# A two-helix minibinder against a CheX-like domain

Our starting design is a 67-residue minibinder that lays two helices against a chemotaxis phosphatase CheX-like domain-containing protein from Myxococcia. Every structure and binding effect here is a model prediction, and none is an experimental finding.

Target: MTEPLAPDVVKGFLDVVVRYLRSTVGLEAVVAAIGEPTFSPHTIAVALDFQGDVRGPVTWVFPRPIALELVRRLRCEPDPPPETATDGATELANILTGRASEVLERHGFHCEFGVPRLHSGALPVGIAVRMTTANGPIDVVLSMAQTPAERHG

Starting design: MTKDEELDALVDEILEAAYRIMKNPLRSNPGSPETQARARRALAALRREAERKYRAIVEKAEREARQ

A model of the two together, with the target as the first chain:
Amino acid sequence: MTEPLAPDVVKGFLDVVVRYLRSTVGLEAVVAAIGEPTFSPHTIAVALDFQGDVRGPVTWVFPRPIALELVRRLRCEPDPPPETATDGATELANILTGRASEVLERHGFHCEFGVPRLHSGALPVGIAVRMTTANGPIDVVLSMAQTPAERHG
Amino acid sequence: MTKDEELDALVDEILEAAYRIMKNPLRSNPGSPETQARARRALAALRREAERKYRAIVEKAEREARQ
């Protein structure tokens, strides 16, 4: 029997994301809890797949300027080439997923996730959350399911 | 209640509702096309309601800031 992520787990996940964006990317993000991901030439979608006690994809949709800001900061490059936006988006997705997976571990879930992949096409059914920022919205779609955590508690 | 407190309460409300919508499909048959279609419709309805409530909270805060 599987269940979607519990609301308090999702809230913890988002809280870690907001804190990371502020501290490392210098970006204030406000969780609006509304979302319909916007796919355009100006966004990049990245998915990672969980396995273990939590299974299924998380999908991030980043504005290109936010992806480039990460490249700027991590590579100390004040004017990164536009084509590096995909590198920035995949690295940001990987970092955010890794930091948020610590929330899953704290709730007793043992899980791993794979390498980031660029996503195109329809998203799996999931909980879509929008985080508004001055540089555009960041959307995350949580299509993961958890096993009951009775043995882990 | 402040704008931030109202938005935080809205987030809690929406996450609880989304959990209930997703819980039934995953328990019965996560692969069923009919079950997924019902979940997509319910999630879409939830998003429309959430957008209305979000906008109302923001508009109220903007009116109060102008006073």

The binder's first helix runs past the target's N-terminal loop and the helix carrying Pro7, Val10 and Lys11, where binder Asp8 and Asp12 form salt bridges to that lysine. The second helix reaches the target's strand around Ala32 and its loop around Val125. Each round makes one change to the running best.

## The middle of the first helix

We begin with Leu15Lys. The binder's leucine rests against the target's Pro7, Val10 and Lys11. With this change, the binder is predicted to bind far worse. No reliable pose emerges, probably because a charge is costly in a largely nonpolar spot beside another lysine.

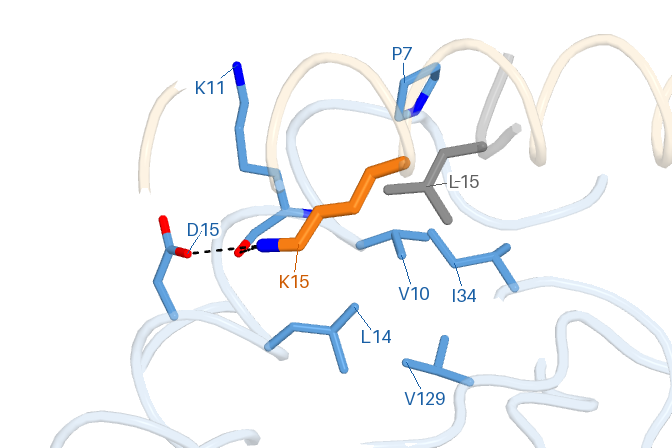
Leu15Lys near target Pro7, Val10 and Lys11, with the old side chain gray, the new one orange and target residues blue. In every panel, a dashed line is a polar contact in that particular model; some don't hold up in repeat predictions, and the text doesn't count them.

Leu15Arg replaces the same leucine, facing the same three residues. What it does to predicted binding is reduce it sharply. Again the model cannot place the binder with confidence, suggesting that arginine's broader charged group suits this spot no better.

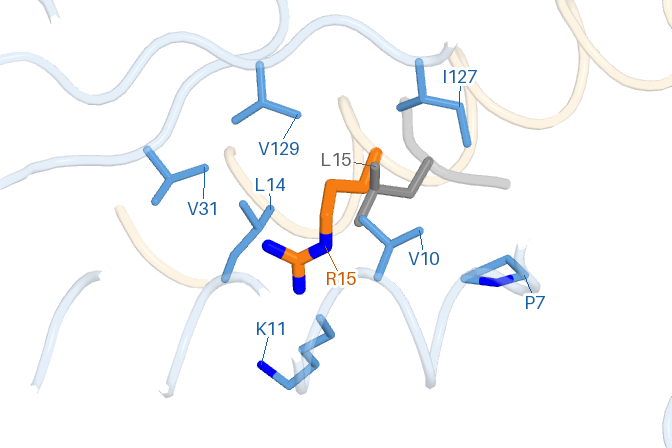
Leu15Arg near target Pro7, Val10, Lys11 and Leu14.

Next is Val11Thr, at a valine touching the target's Lys11 and Val31. The variant's modelled grip is far tighter than before, and it becomes the running best. Threonine keeps only the Lys11 contact, but binder Ala44, Arg47 and Tyr54 gain target Glu36, Ala33 and Val31, respectively. Swapping a methyl for a hydroxyl may let the second helix settle closer.

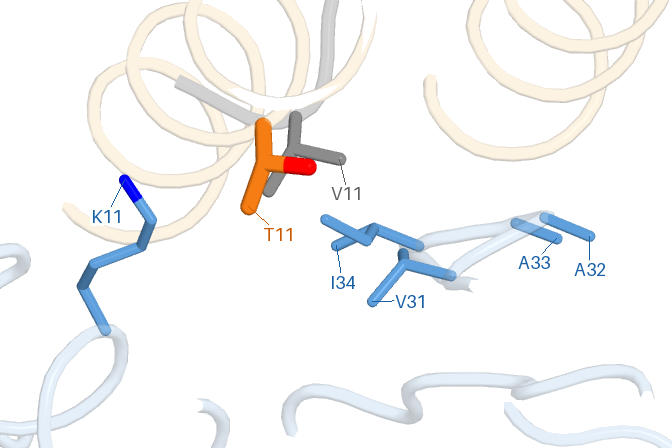
Val11Thr with target Lys11 and Val31 through Ile34.

Leu15Val shortens a leucine that now touches target Val10, Lys11 and Ile34. When you put it in, predicted affinity falls steeply. Valine reaches Pro7 and Val10 but misses Lys11 and Ile34, and binder Leu43 loses target Gly35 and Glu36, despite small gains elsewhere. The position seems to need leucine's reach as well as its nonpolar character.

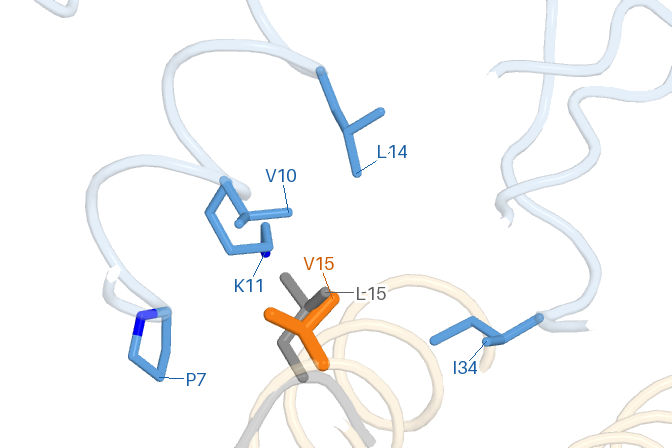
Leu15Val with target Pro7, Val10, Lys11 and Ile34.

## Along the target's strand

Tyr54Arg replaces a ring lying across target Val31, Ala32 and Ala33. Once it is made, the computed interaction is undermined. Arginine hydrogen-bonds to the Val31 backbone but packs only against Ala32, while binder Arg47 loses target Thr38. One hydrogen bond apparently cannot replace the ring's broad coverage.

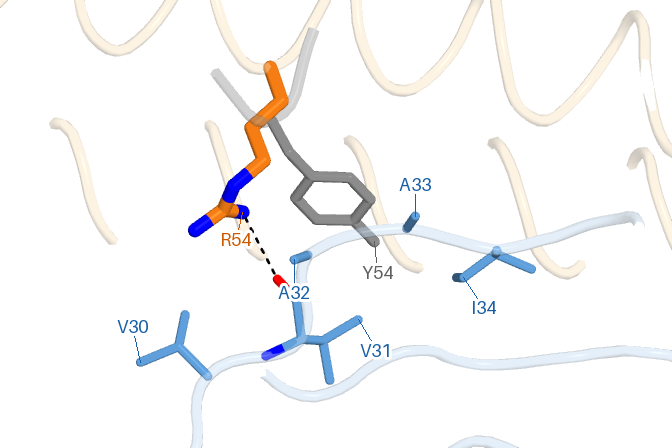
Tyr54Arg beside target Val30 through Ile34.

Ala50Tyr enlarges a residue that only grazes target Ala32 and Ile34. The binder bearing it is expected to stick worse than the running best. Tyrosine covers Ala32 through Ile34 and hydrogen-bonds to the Val31 backbone, yet binder Thr11, Leu43 and Glu51 each lose a contact. The extra bulk may wedge the partners apart.

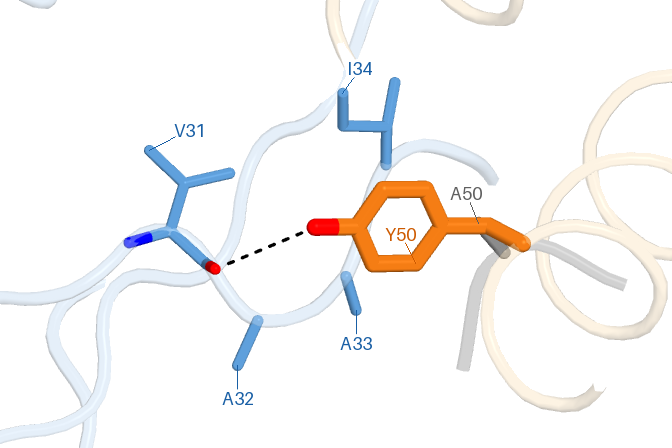
Ala50Tyr beside target Val31 through Ile34.

## Around the target's loops

Pro25Phe changes a proline with no lasting contact to the target. If it is made, the binder is predicted to bind better, so we carry it forward with Thr11. Phenylalanine meets target Val125, binder Met22 gains target Gly126, and binder Arg47 gains a backbone hydrogen bond with target Ile34. The benefit could come from the new packing or from lifting proline's backbone constraint.

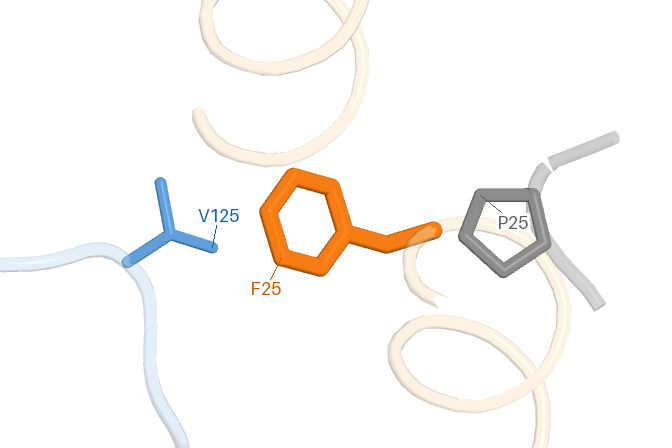
Pro25Phe with target Val125.

Next door, Leu26Tyr replaces a leucine touching target Glu3 and Pro4. Its effect on modelled binding is essentially nil, and leucine stays. Tyrosine adds target Thr2 and Ala145, but these peripheral contacts seem to count for little.

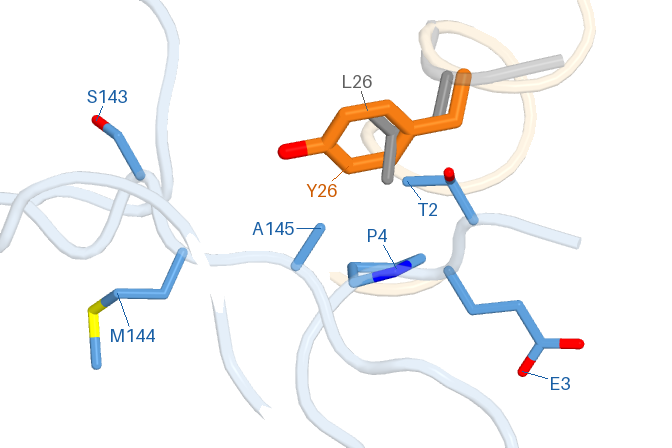
Leu26Tyr with target Thr2, Glu3, Pro4 and Ala145.

Gln36Thr shortens a second-helix residue resting on target Val125. The predicted grip is no tighter or looser, so we keep glutamine. Threonine only brushes Val125, which suggests that this contact carries little load.

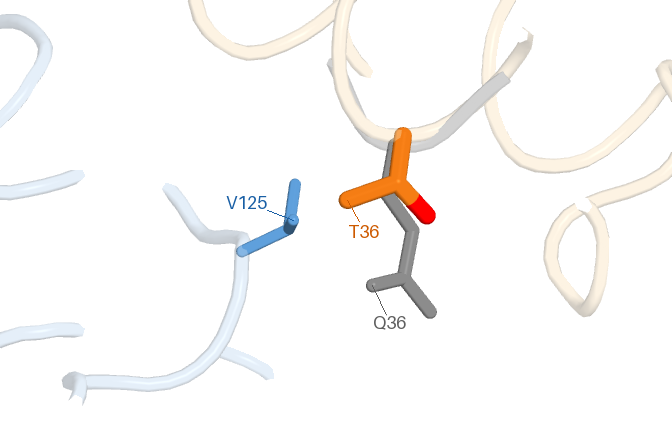
Gln36Thr with target Val125.

## The strand and the N-terminal loop

Tyr54Phe removes the hydroxyl from the ring covering target Val31 through Ala33. When you make this change, computed affinity holds, and tyrosine remains. Phenylalanine preserves those contacts and adds Ile34. Set beside the arginine result, this points to the ring as the useful part.

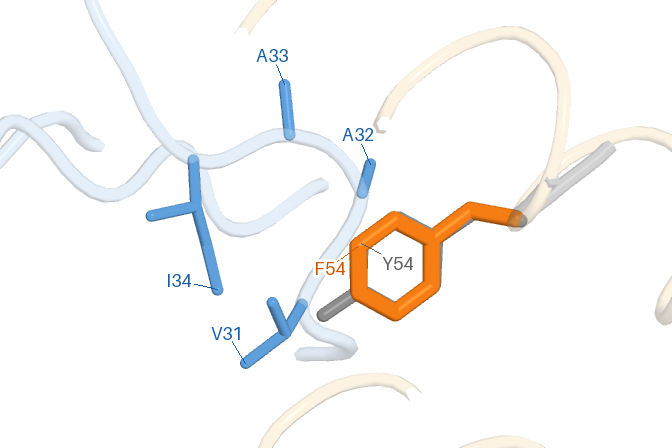
Tyr54Phe beside target Val31 through Ile34.

Tyr19His alters a residue that hydrogen-bonds to target Glu3 and lies along Pro4 through Pro7. With histidine there, the predicted interaction is preserved, and the running best stands. The smaller ring still touches both prolines and hydrogen-bonds to the Leu5 backbone instead, perhaps an even trade.

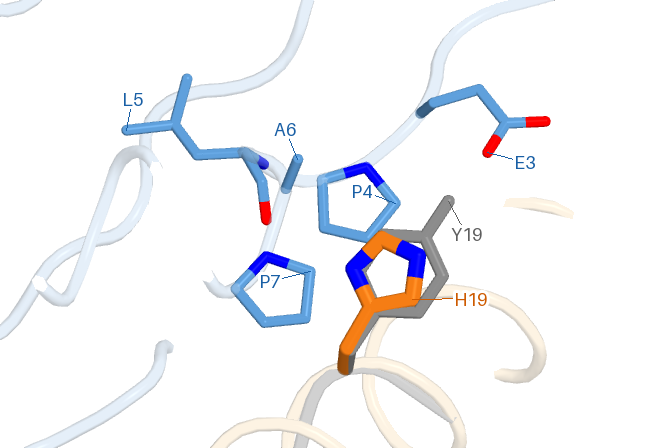
Tyr19His along target Glu3 through Pro7.

Lys23Arg swaps a lysine that leans on target Pro4. The binder bearing it is modelled to stick as well as the running best, which we retain. Arginine keeps Pro4 and adds a salt bridge to target Glu3, but water probably competes for such an exposed pair.

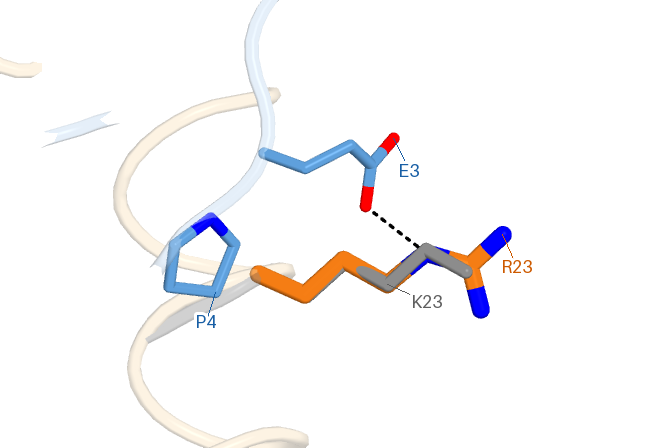
Lys23Arg with target Glu3 and Pro4.

## The first helix's nonpolar contacts

Ile14Lys replaces an isoleucine resting against target Ile34. If we make it, the binder is predicted to bind far worse. There is no dependable pose to inspect, though burying a charge could plausibly disturb either the interface or the binder's own packing.

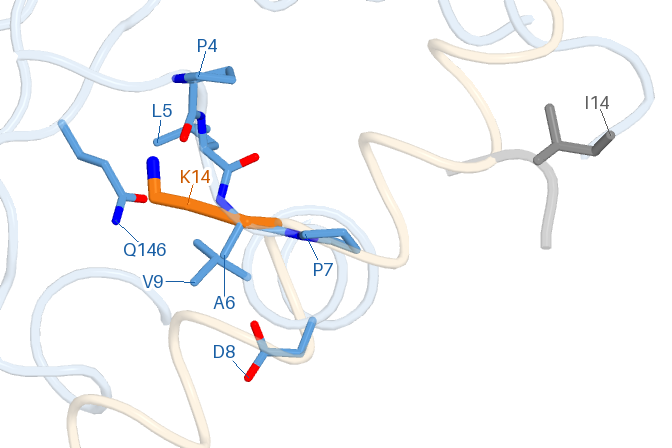
Ile14Lys overlaid on the earlier design's pose, with target Pro4 through Val9 and Gln146.

Met22Tyr changes a methionine nestled between target Pro4 and Val125 through Ile127. It does essentially nothing to predicted binding, so methionine stays. Tyrosine keeps those contacts, touches target Ser143 and hydrogen-bonds to its backbone. There seems to be room for a ring without a reward for it.

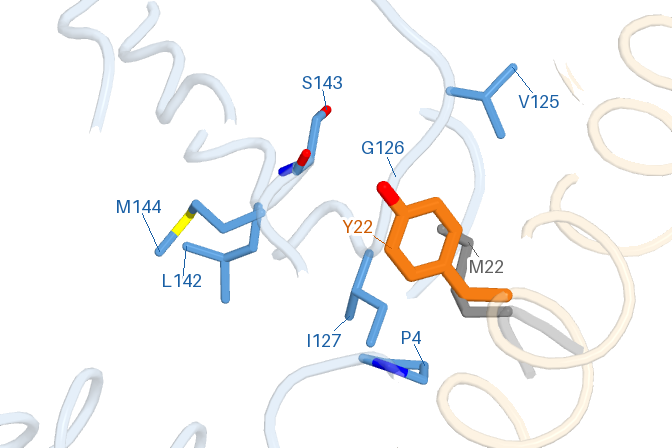
Met22Tyr with target Pro4, Val125, Gly126, Ile127 and Ser143.

Phe25Thr removes the ring touching target Val125. The computed grip is much as before, and we keep phenylalanine. Threonine makes no consistent contact, and binder Arg47 loses its backbone hydrogen bond to target Ile34. Since neither loss registers, the earlier gain may owe more to removing proline than to adding a ring.

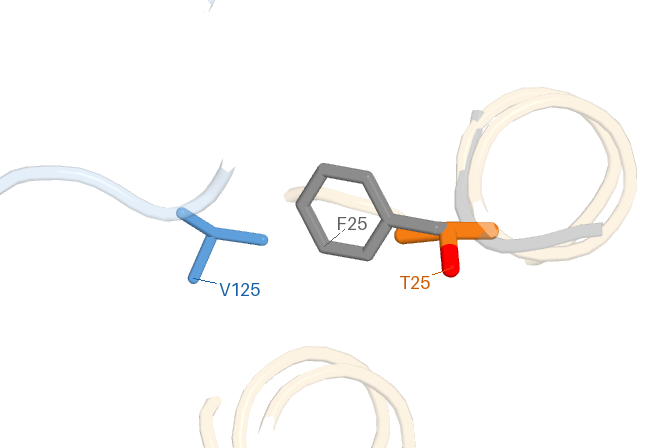
Phe25Thr with target Val125.

## The second helix and the interface rim

Arg47Trp replaces a well-connected arginine. It touches target Ala33 through Gly35 and Thr38, hydrogen-bonds to the Ile34 and Glu36 backbones, and sits near the like charge of target Arg130. When you put in tryptophan, predicted affinity holds, and arginine remains. The ring spreads over target Ala33 through Pro37, Ala128 and Arg130, but the Glu36 hydrogen bond goes, and binder Ala44 and Glu51 lose contacts. Added packing and relieved repulsion may just offset these losses.

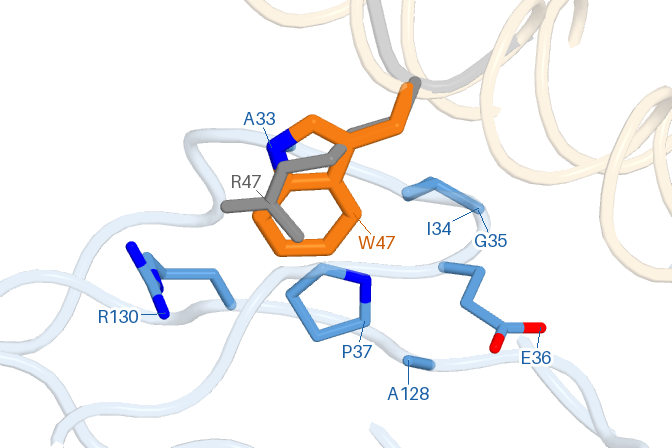
Arg47Trp with target Ala33 through Pro37, Ala128 and Arg130.

Leu26Gln puts a polar group where leucine touches target Glu3 and Pro4. Once it is made, the modelled interaction is preserved, and leucine stays. Glutamine touches only Pro4. With tyrosine also neutral, this looks like a tolerant rim position.

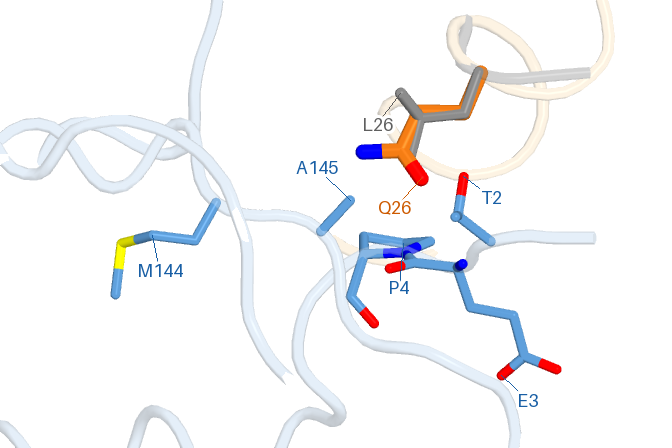
Leu26Gln with target Thr2, Glu3, Pro4 and Ala145.

Glu51Arg reverses the charge of a glutamate touching target Ala33. The binder bearing it is expected to stick far worse than the running best. No trustworthy pose results, and that small contact does not explain why. Repulsion from the binder's nearby arginines is one possibility.

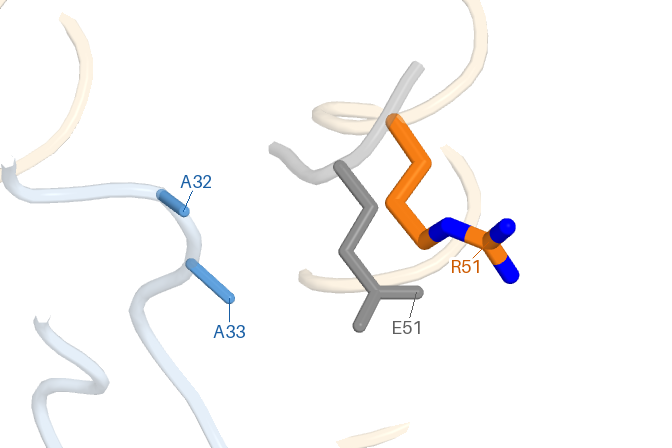
Glu51Arg overlaid on the earlier design's pose, with target Ala32 and Ala33.

Leu7Gln changes a leucine that just skims target Val30. If it is made, the binder is predicted to bind about equally well, so leucine remains. Glutamine skims Val30 too, and the position probably contributes little either way.

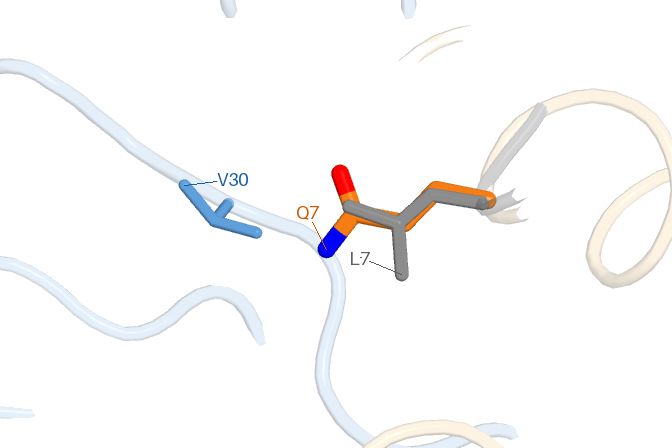
Leu7Gln with target Val30.

## What this target wants

The best design overall carries Val11Thr and Pro25Phe. It is predicted to bind far better than the start, with a confidently modelled interface.

Final design: MTKDEELDALTDEILEAAYRIMKNFLRSNPGSPETQARARRALAALRREAERKYRAIVEKAEREARQ

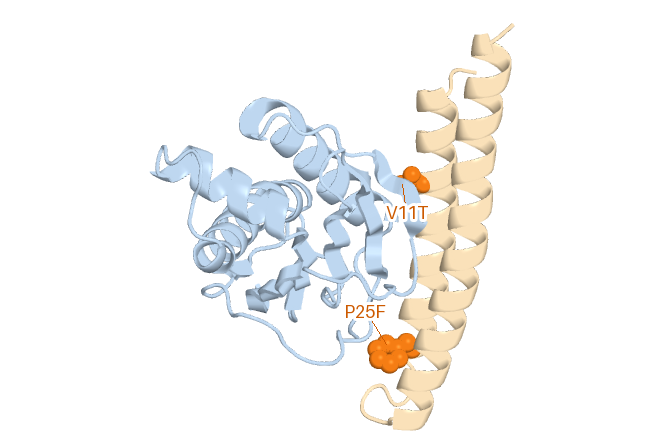
The final complex, with the target pale blue, the binder pale orange and the side chains that differ from the start as orange spheres.

The predictions favor a nonpolar center, with binder Leu15 against target Pro7, Val10, Lys11 and Ile34, and binder Ile14 against that same Ile34. Along the second helix they favor a small residue at 50, glutamate at 51 and an aromatic ring at 54. They prefer threonine to valine at 11, and phenylalanine to proline at 25, where threonine serves about as well. Binder Asp8 and Asp12 keep their salt bridges to target Lys11, and binder Arg40 pairs with target Glu36, though no round tests these.

Binder positions 7, 19, 22, 23, 26, 36 and 47 accept the alternatives tried, and extra contacts there bring no predicted gain. What the predictions disfavor is positive charge at 14, 15, 51 or 54, a shortened side chain at 15, and a bulky ring at 50.